Client: A histidine sits among the hydrophobic side chains of this helical site on Prp, a ribosomal processing cysteine protease from Proteinivorax. How does our 72-residue minibinder fit around it?

Target: MIKVKILKDGKDFSGYVVKGHSRYADRGNDIVCAGASSLTQTTAITLEKKLNLNLNIEVDDEKGYLRVVYPNNLSPLLQESVNLITEHMLIGLKEIEKQYGQYILVNVIEN

Starting binder: SLIELLKDYFKDFFEDFKRIMRRARERGGLSDEQAKEPFEFIRRIGRRALERLRPHLGLDDDEFAELLAAFS

A model of the two together, with the target as the first chain:
Amino acid sequence: MIKVKILKDGKDFSGYVVKGHSRYADRGNDIVCAGASSLTQTTAITLEKKLNLNLNIEVDDEKGYLRVVYPNNLSPLLQESVNLITEHMLIGLKEIEKQYGQYILVNVIEN
Amino acid sequence: SLIELLKDYFKDFFEDFKRIMRRARERGGLSDEQAKEPFEFIRRIGRRALERLRPHLGLDDDEFAELLAAFS
């Protein structure tokens, strides 16, 4: 099962954590894994390369762990763009969870 | 601009998904159920996300239609 935690501080997204591997590896290293990987990887690439954010990225391949932490104190305009890109990722992951809930769990964690 | 950022994001997401699904199909990892039209599934996800975000985008009907066309 893939577990995604999307981190929020007030109204602003502050990062996300992805844990686990597809349990469907032999039959389904497939649309659930593909969708989740594409959304989470493209989000990080977009924030880093198109918005020039300095992301703190932690990877632990043995645990199937990815943690992306956004920088603090973004300008209001830049924070708005970050929020829109992250919101799209969240909505996309929720749509996958809606159809494949036994393979992926998506939660928003608020502080 | 915000519209161009979103277009680029959706384009990159869709291309990355196509690449991953191509590799999975080449390895024979898709089940019969999973061989349905996965690209329409991902397009639907993108369109639904964009529709839910529309109230926050400040786009008129023509601008929004142009953004939706990126999912065609």

Consultant: That is the target's His88, touched by binder Tyr9 and Phe10 from the first helix and Ala49 and Leu53 from the second. All structures and binding outcomes here are computed predictions, not assay results.

Client: What does R27N do, in the binder's first helix?

Consultant: It is predicted to weaken binding. Binder Arg27 has no lasting target contact, and the mutant cannot be placed with confidence, so the cause is unclear.

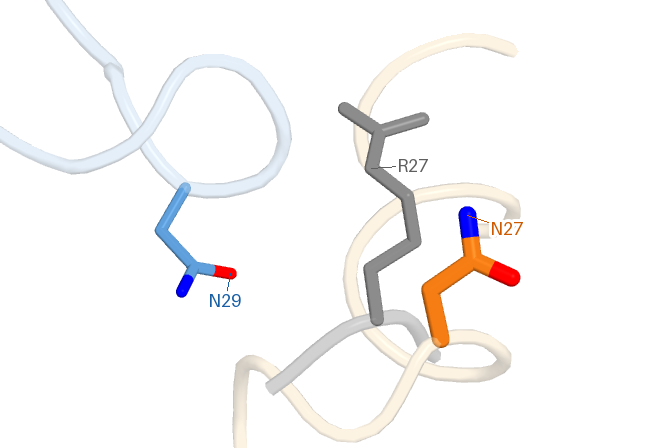
R27N near target Asn29, with the old side chain gray, the new one orange and target residues blue. Only one of the repeated predictions is pictured each time, with dashes for its possible hydrogen bonds; some don't hold up in repeat predictions, and the text doesn't count them.

Client: And Y9H, earlier in that helix?

Consultant: Predicted affinity is much higher. Binder Tyr9 hydrogen-bonds to target Thr43 and His88. Histidine bonds to target Thr46 instead, while still resting against Thr42 and Ile85, and binder Phe13 gains contact with the target's His88. The smaller polar ring may fit this threonine-lined spot better. This mutant becomes the best design so far.

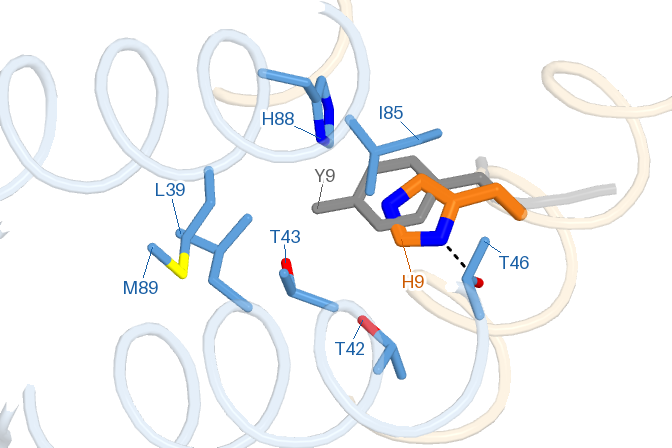
Y9H among target Thr42, Thr43, Thr46, Ile85 and His88.

Client: With His9 in place, what about P38M in the second helix?

Consultant: Computed binding goes down. Proline and methionine both touch target Ile31, but binder Phe13 loses target Thr42, and binder Ile20 loses target Ser37 and Ser38. The longer side chain may shift how the helices sit. Proline stays.

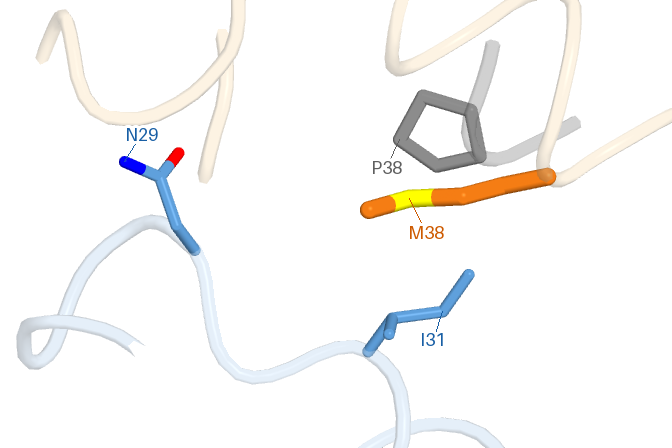
P38M beside target Asn29 and Ile31.

Client: How does F13Y+L53F fare, with a replacement in each helix?

Consultant: The pair is predicted to weaken binding greatly. Binder Tyr13 keeps target Ser38, Leu39 and Thr42 but loses His88, which binder Phe53 now touches. Binder Leu57 also leaves target Leu84. An added hydroxyl or a bulkier ring could crowd the interface, but their effects cannot be separated.

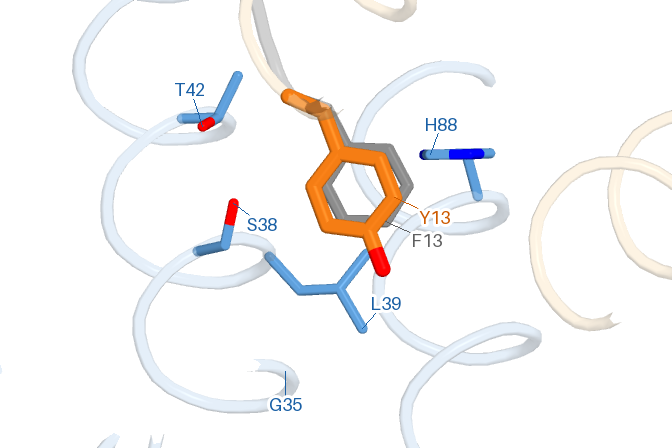
F13Y with target Ser38, Leu39, Thr42 and His88.

Client: What about R25N+P38L?

Consultant: Predicted affinity is far lower, and the modelled pose is uncertain. Beforehand, binder Arg25 only grazes target Gly28 and Asn29, while binder Pro38 lies against target Ile31. Losing proline again may matter, but either replacement could be responsible.

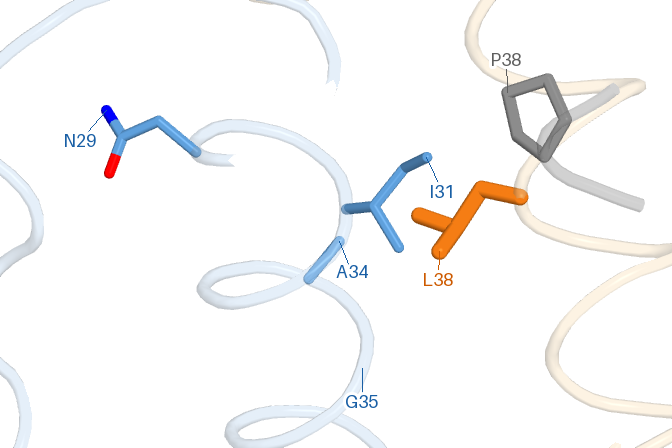
P38L near target Asn29, Ile31, Ala34 and Gly35.

Client: And F17Q+R25K, both in the first helix?

Consultant: Together they are predicted to weaken binding. Binder Phe17 covers target Ala34 and Gly35, whose small size leaves room for a ring. Glutamine hydrogen-bonds to target Ser38 but leaves that patch, and binder Lys25 finds no stable partner. Lost hydrophobic cover is a plausible cause, though it is not isolated.

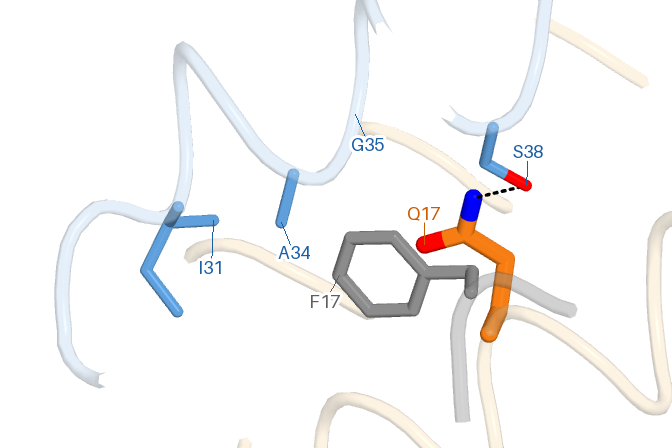
F17Q beside target Ala34, Gly35 and Ser38.

Client: What happens with R44Y, in the second helix?

Consultant: Computed binding drops sharply. Binder Arg44 hydrogen-bonds to target Gln99, whereas tyrosine only brushes target Glu95. A flexible, positive side chain seems better suited to this polar edge than a stiff ring.

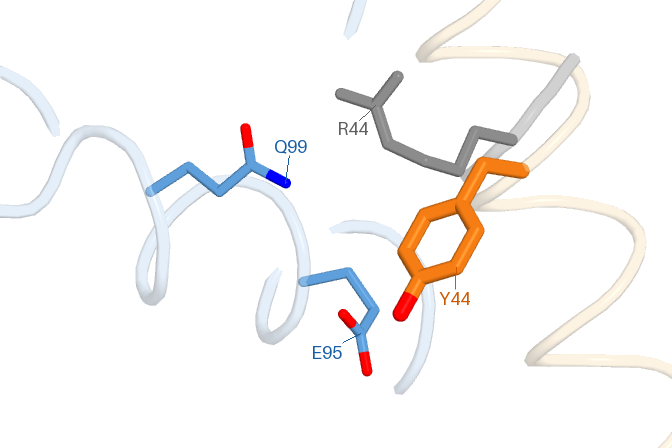
R44Y near target Glu95 and Gln99.

Client: How about D8E+F17V, back in the first helix?

Consultant: Predicted affinity is much lower. Binder Glu8 touches target Lys50, as aspartate does. Binder Val17, however, loses target Ala34 and Gly35 and scarcely reaches Ser38, and binder Met21 also leaves that alanine. Both mutants lacking Phe17 suggest that its size matters, though each carries another replacement.

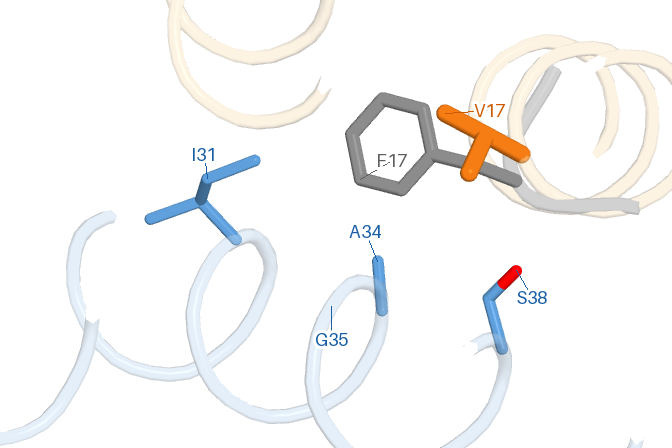
F17V near target Ala34, Gly35 and Ser38.

Client: And A49V, in the second helix?

Consultant: It is predicted to strengthen binding. In the best design so far, binder Ala49 touches only target Ile91. Valine also reaches His88, perhaps filling a little spare room, and binder Leu2 and Leu5 gain contact with target Ser81. Val49 is carried forward.

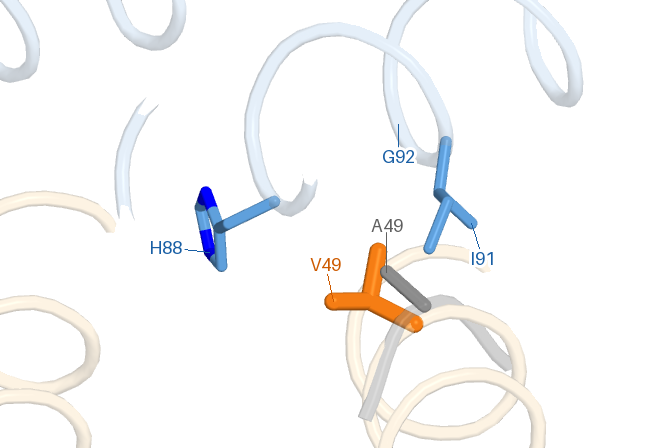
A49V beside target His88, Ile91 and Gly92.

Client: What does R44Y do now that Val49 is present?

Consultant: Computed binding goes down again. The hydrogen bond from binder Arg44 to target Gln99 disappears, and tyrosine merely skims that glutamine and Glu95. Both backgrounds favor arginine, so it stays.

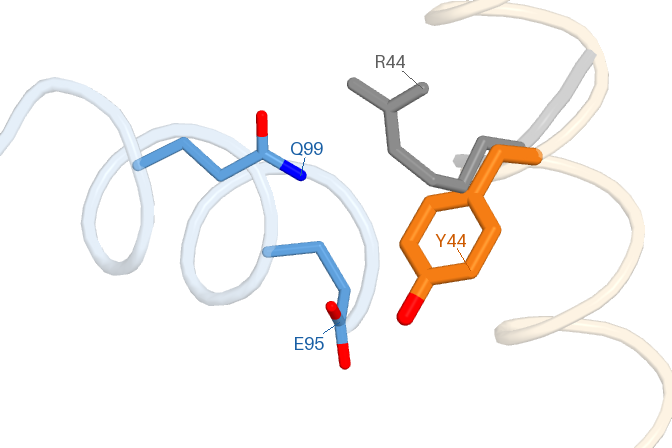
R44Y with target Glu95 and Gln99.

Client: What about D16R+H56K, one in each helix?

Consultant: Predicted affinity is higher. Binder Asp16 hydrogen-bonds to target Ser38 and touches Thr42; arginine lies along Ser38 and bonds to Gln41. Binder His56 has no regular partner, but lysine forms a salt bridge with target Glu87. Long, positive side chains appear to reach these polar groups well. Either or both could explain the gain, and both join the best design so far.

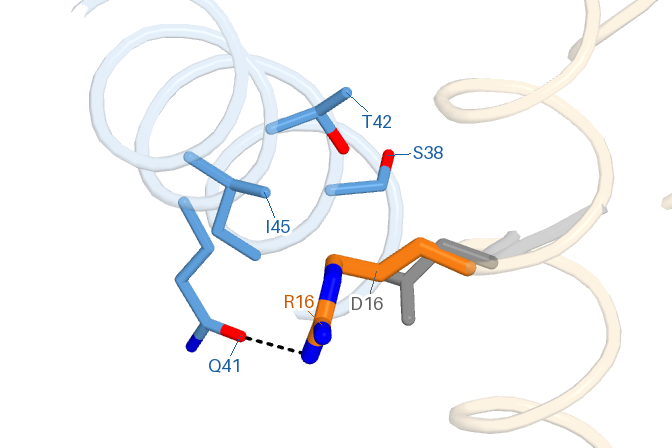
D16R among target Ser38, Gln41, Thr42 and Ile45.

Client: And F10K, in the first helix?

Consultant: That replacement is predicted to weaken binding. Binder Phe10 rests on target His88, while lysine makes no sustained target contact. A charged side chain probably gives up useful nonpolar cover of the histidine ring.

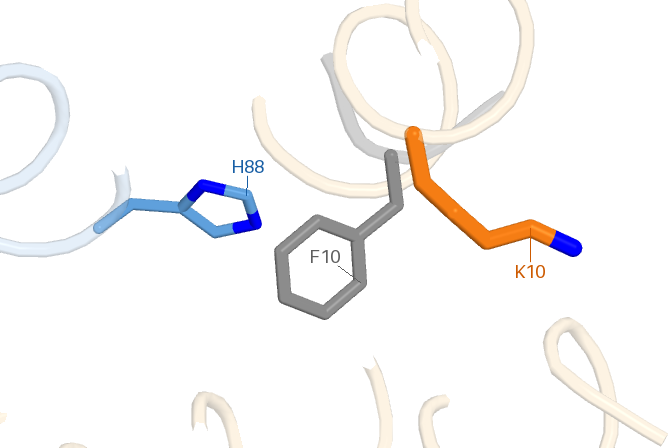
F10K near target His88.

Client: How does D12L+L57H turn out?

Consultant: Computed binding falls steeply. In the first helix, binder Asp12 forms a salt bridge with target Lys50, which leucine cannot make and replaces with only glancing contacts. In the second, binder His57 keeps leucine's contact with target Leu84 and adds a hydrogen bond to Glu87. The lost charge pair may be costly, but so may a polar ring beside the target's leucine.

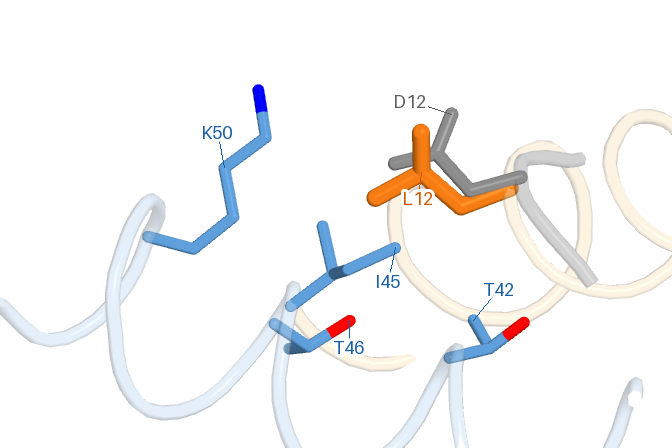
D12L near target Thr42, Ile45, Thr46 and Lys50.

Client: What about F10L+Q34K, again one in each helix?

Consultant: This mutant is predicted to strengthen binding. Binder Leu10 keeps phenylalanine's contact with target His88, and binder Leu6 now touches it too. Neither glutamine nor lysine at binder position 34 has a persistent target contact. Given the Lys10 result, position 10 seems to need a hydrophobic side chain, though not necessarily a ring. Neither replacement can take sole credit, and both are kept.

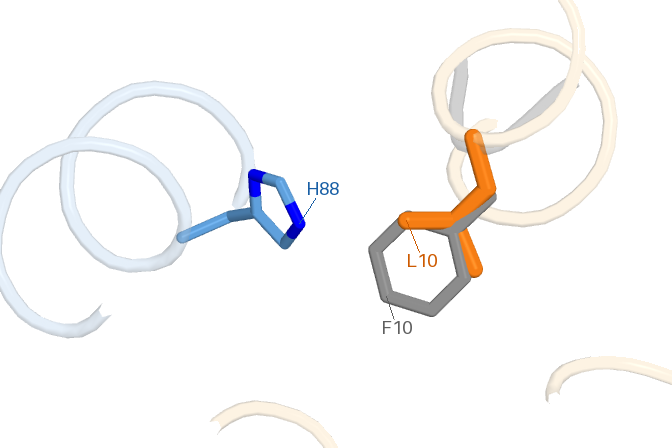
F10L beside target His88.

Client: And I42F, in the second helix?

Consultant: Predicted affinity is lower. Binder Ile42 makes no consistent target contact, and phenylalanine only just reaches target Gly35 and Ser38. Meanwhile binder Arg16 loses its packing against target Gln41, and binder Ile45 leaves target Ile96. The extra bulk may disturb its neighbors.

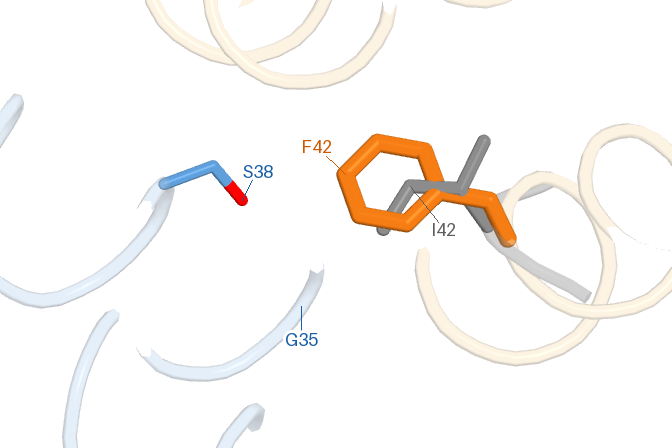
I42F near target Gly35 and Ser38.

Client: What does G28R do, late in the first helix?

Consultant: Computed binding is essentially unchanged. The binder's glycine grazes target Arg27 and Gly28, while arginine settles against target Asp26 and Gly28. That gain may be offset elsewhere, since binder Arg52 loses its salt bridge with target Glu95. Glycine stays.

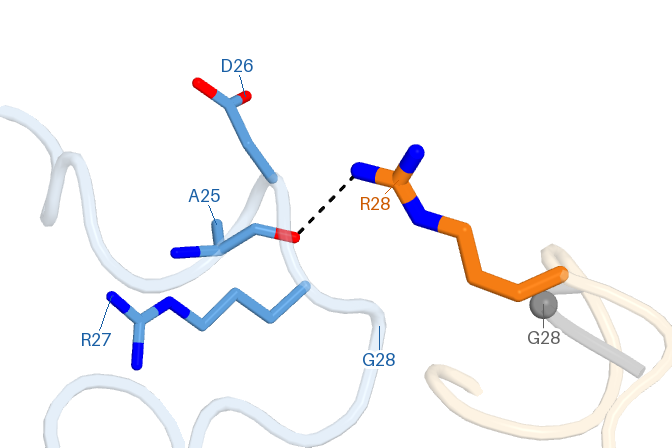
G28R beside target Ala25, Asp26, Arg27 and Gly28.

Client: And V49A, restoring the original residue?

Consultant: Predicted affinity is about the same. Binder Ala49 keeps target Ile91 but loses valine's contact with His88, while binder Ile45 regains target Gly92. Valine's earlier advantage may depend on the surrounding residues, though the contacts do not settle why. Val49 is retained.

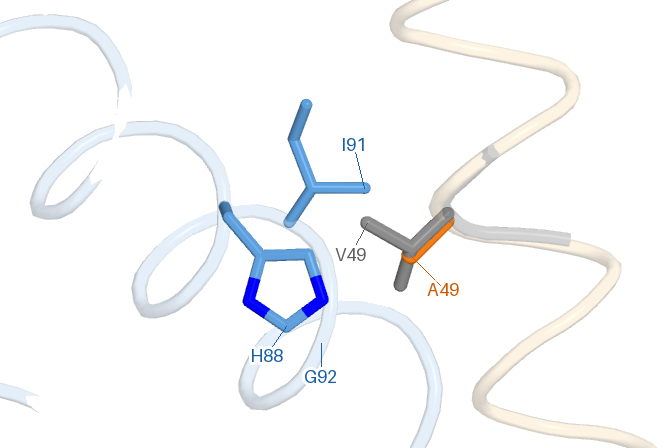
V49A next to target His88, Ile91 and Gly92.

Client: Which design is best overall?

Consultant: The one carrying Y9H+F10L+D16R+Q34K+A49V+H56K. Its predicted affinity is far higher than the starting binder's, and its interface is modelled with confidence.

Final binder: SLIELLKDHLKDFFERFKRIMRRARERGGLSDEKAKEPFEFIRRIGRRVLERLRPKLGLDDDEFAELLAAFS

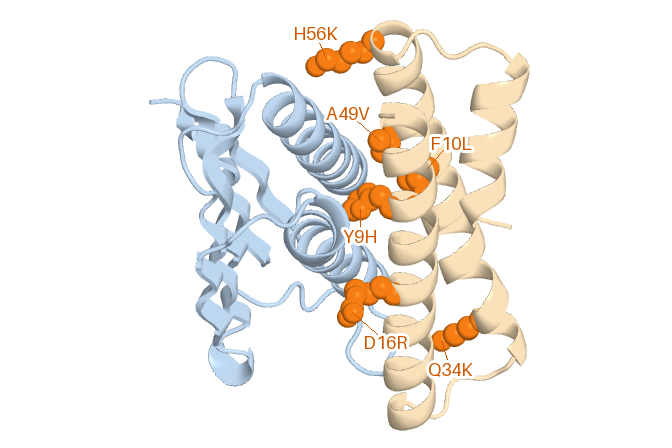
The final complex, with the target pale blue, the binder pale orange and side chains that differ from the start as orange spheres.

Client: So what does this target want from a binder?

Consultant: The predictions favor hydrophobic cover around target His88 and Ile91, supplied by binder Leu6, Leu10, Phe13, Val49 and Leu53, with alanine also tolerated at 49 in the final design. Binder position 9 favors histidine over tyrosine, with a hydrogen bond to target Thr46. Binder Phe17 provides a broad ring over target Ala34 and Gly35, and binder Pro38 a compact contact with target Ile31.

Around that center, the favored design pairs polar groups: binder Asp12 with target Lys50, binder Arg16 with target Gln41, binder Arg44 with target Gln99, binder Arg48 and Arg52 with target Glu95, and binder Lys56 with target Glu87.

On the binder, the predictions argue against lysine at 10, asparagine at 27, methionine at 38, phenylalanine at 42 and tyrosine at 44. More tentatively, because these replacements come only in pairs, they discourage removing the acid at 12, enlarging 13 or 53, shrinking 17, and making 57 polar.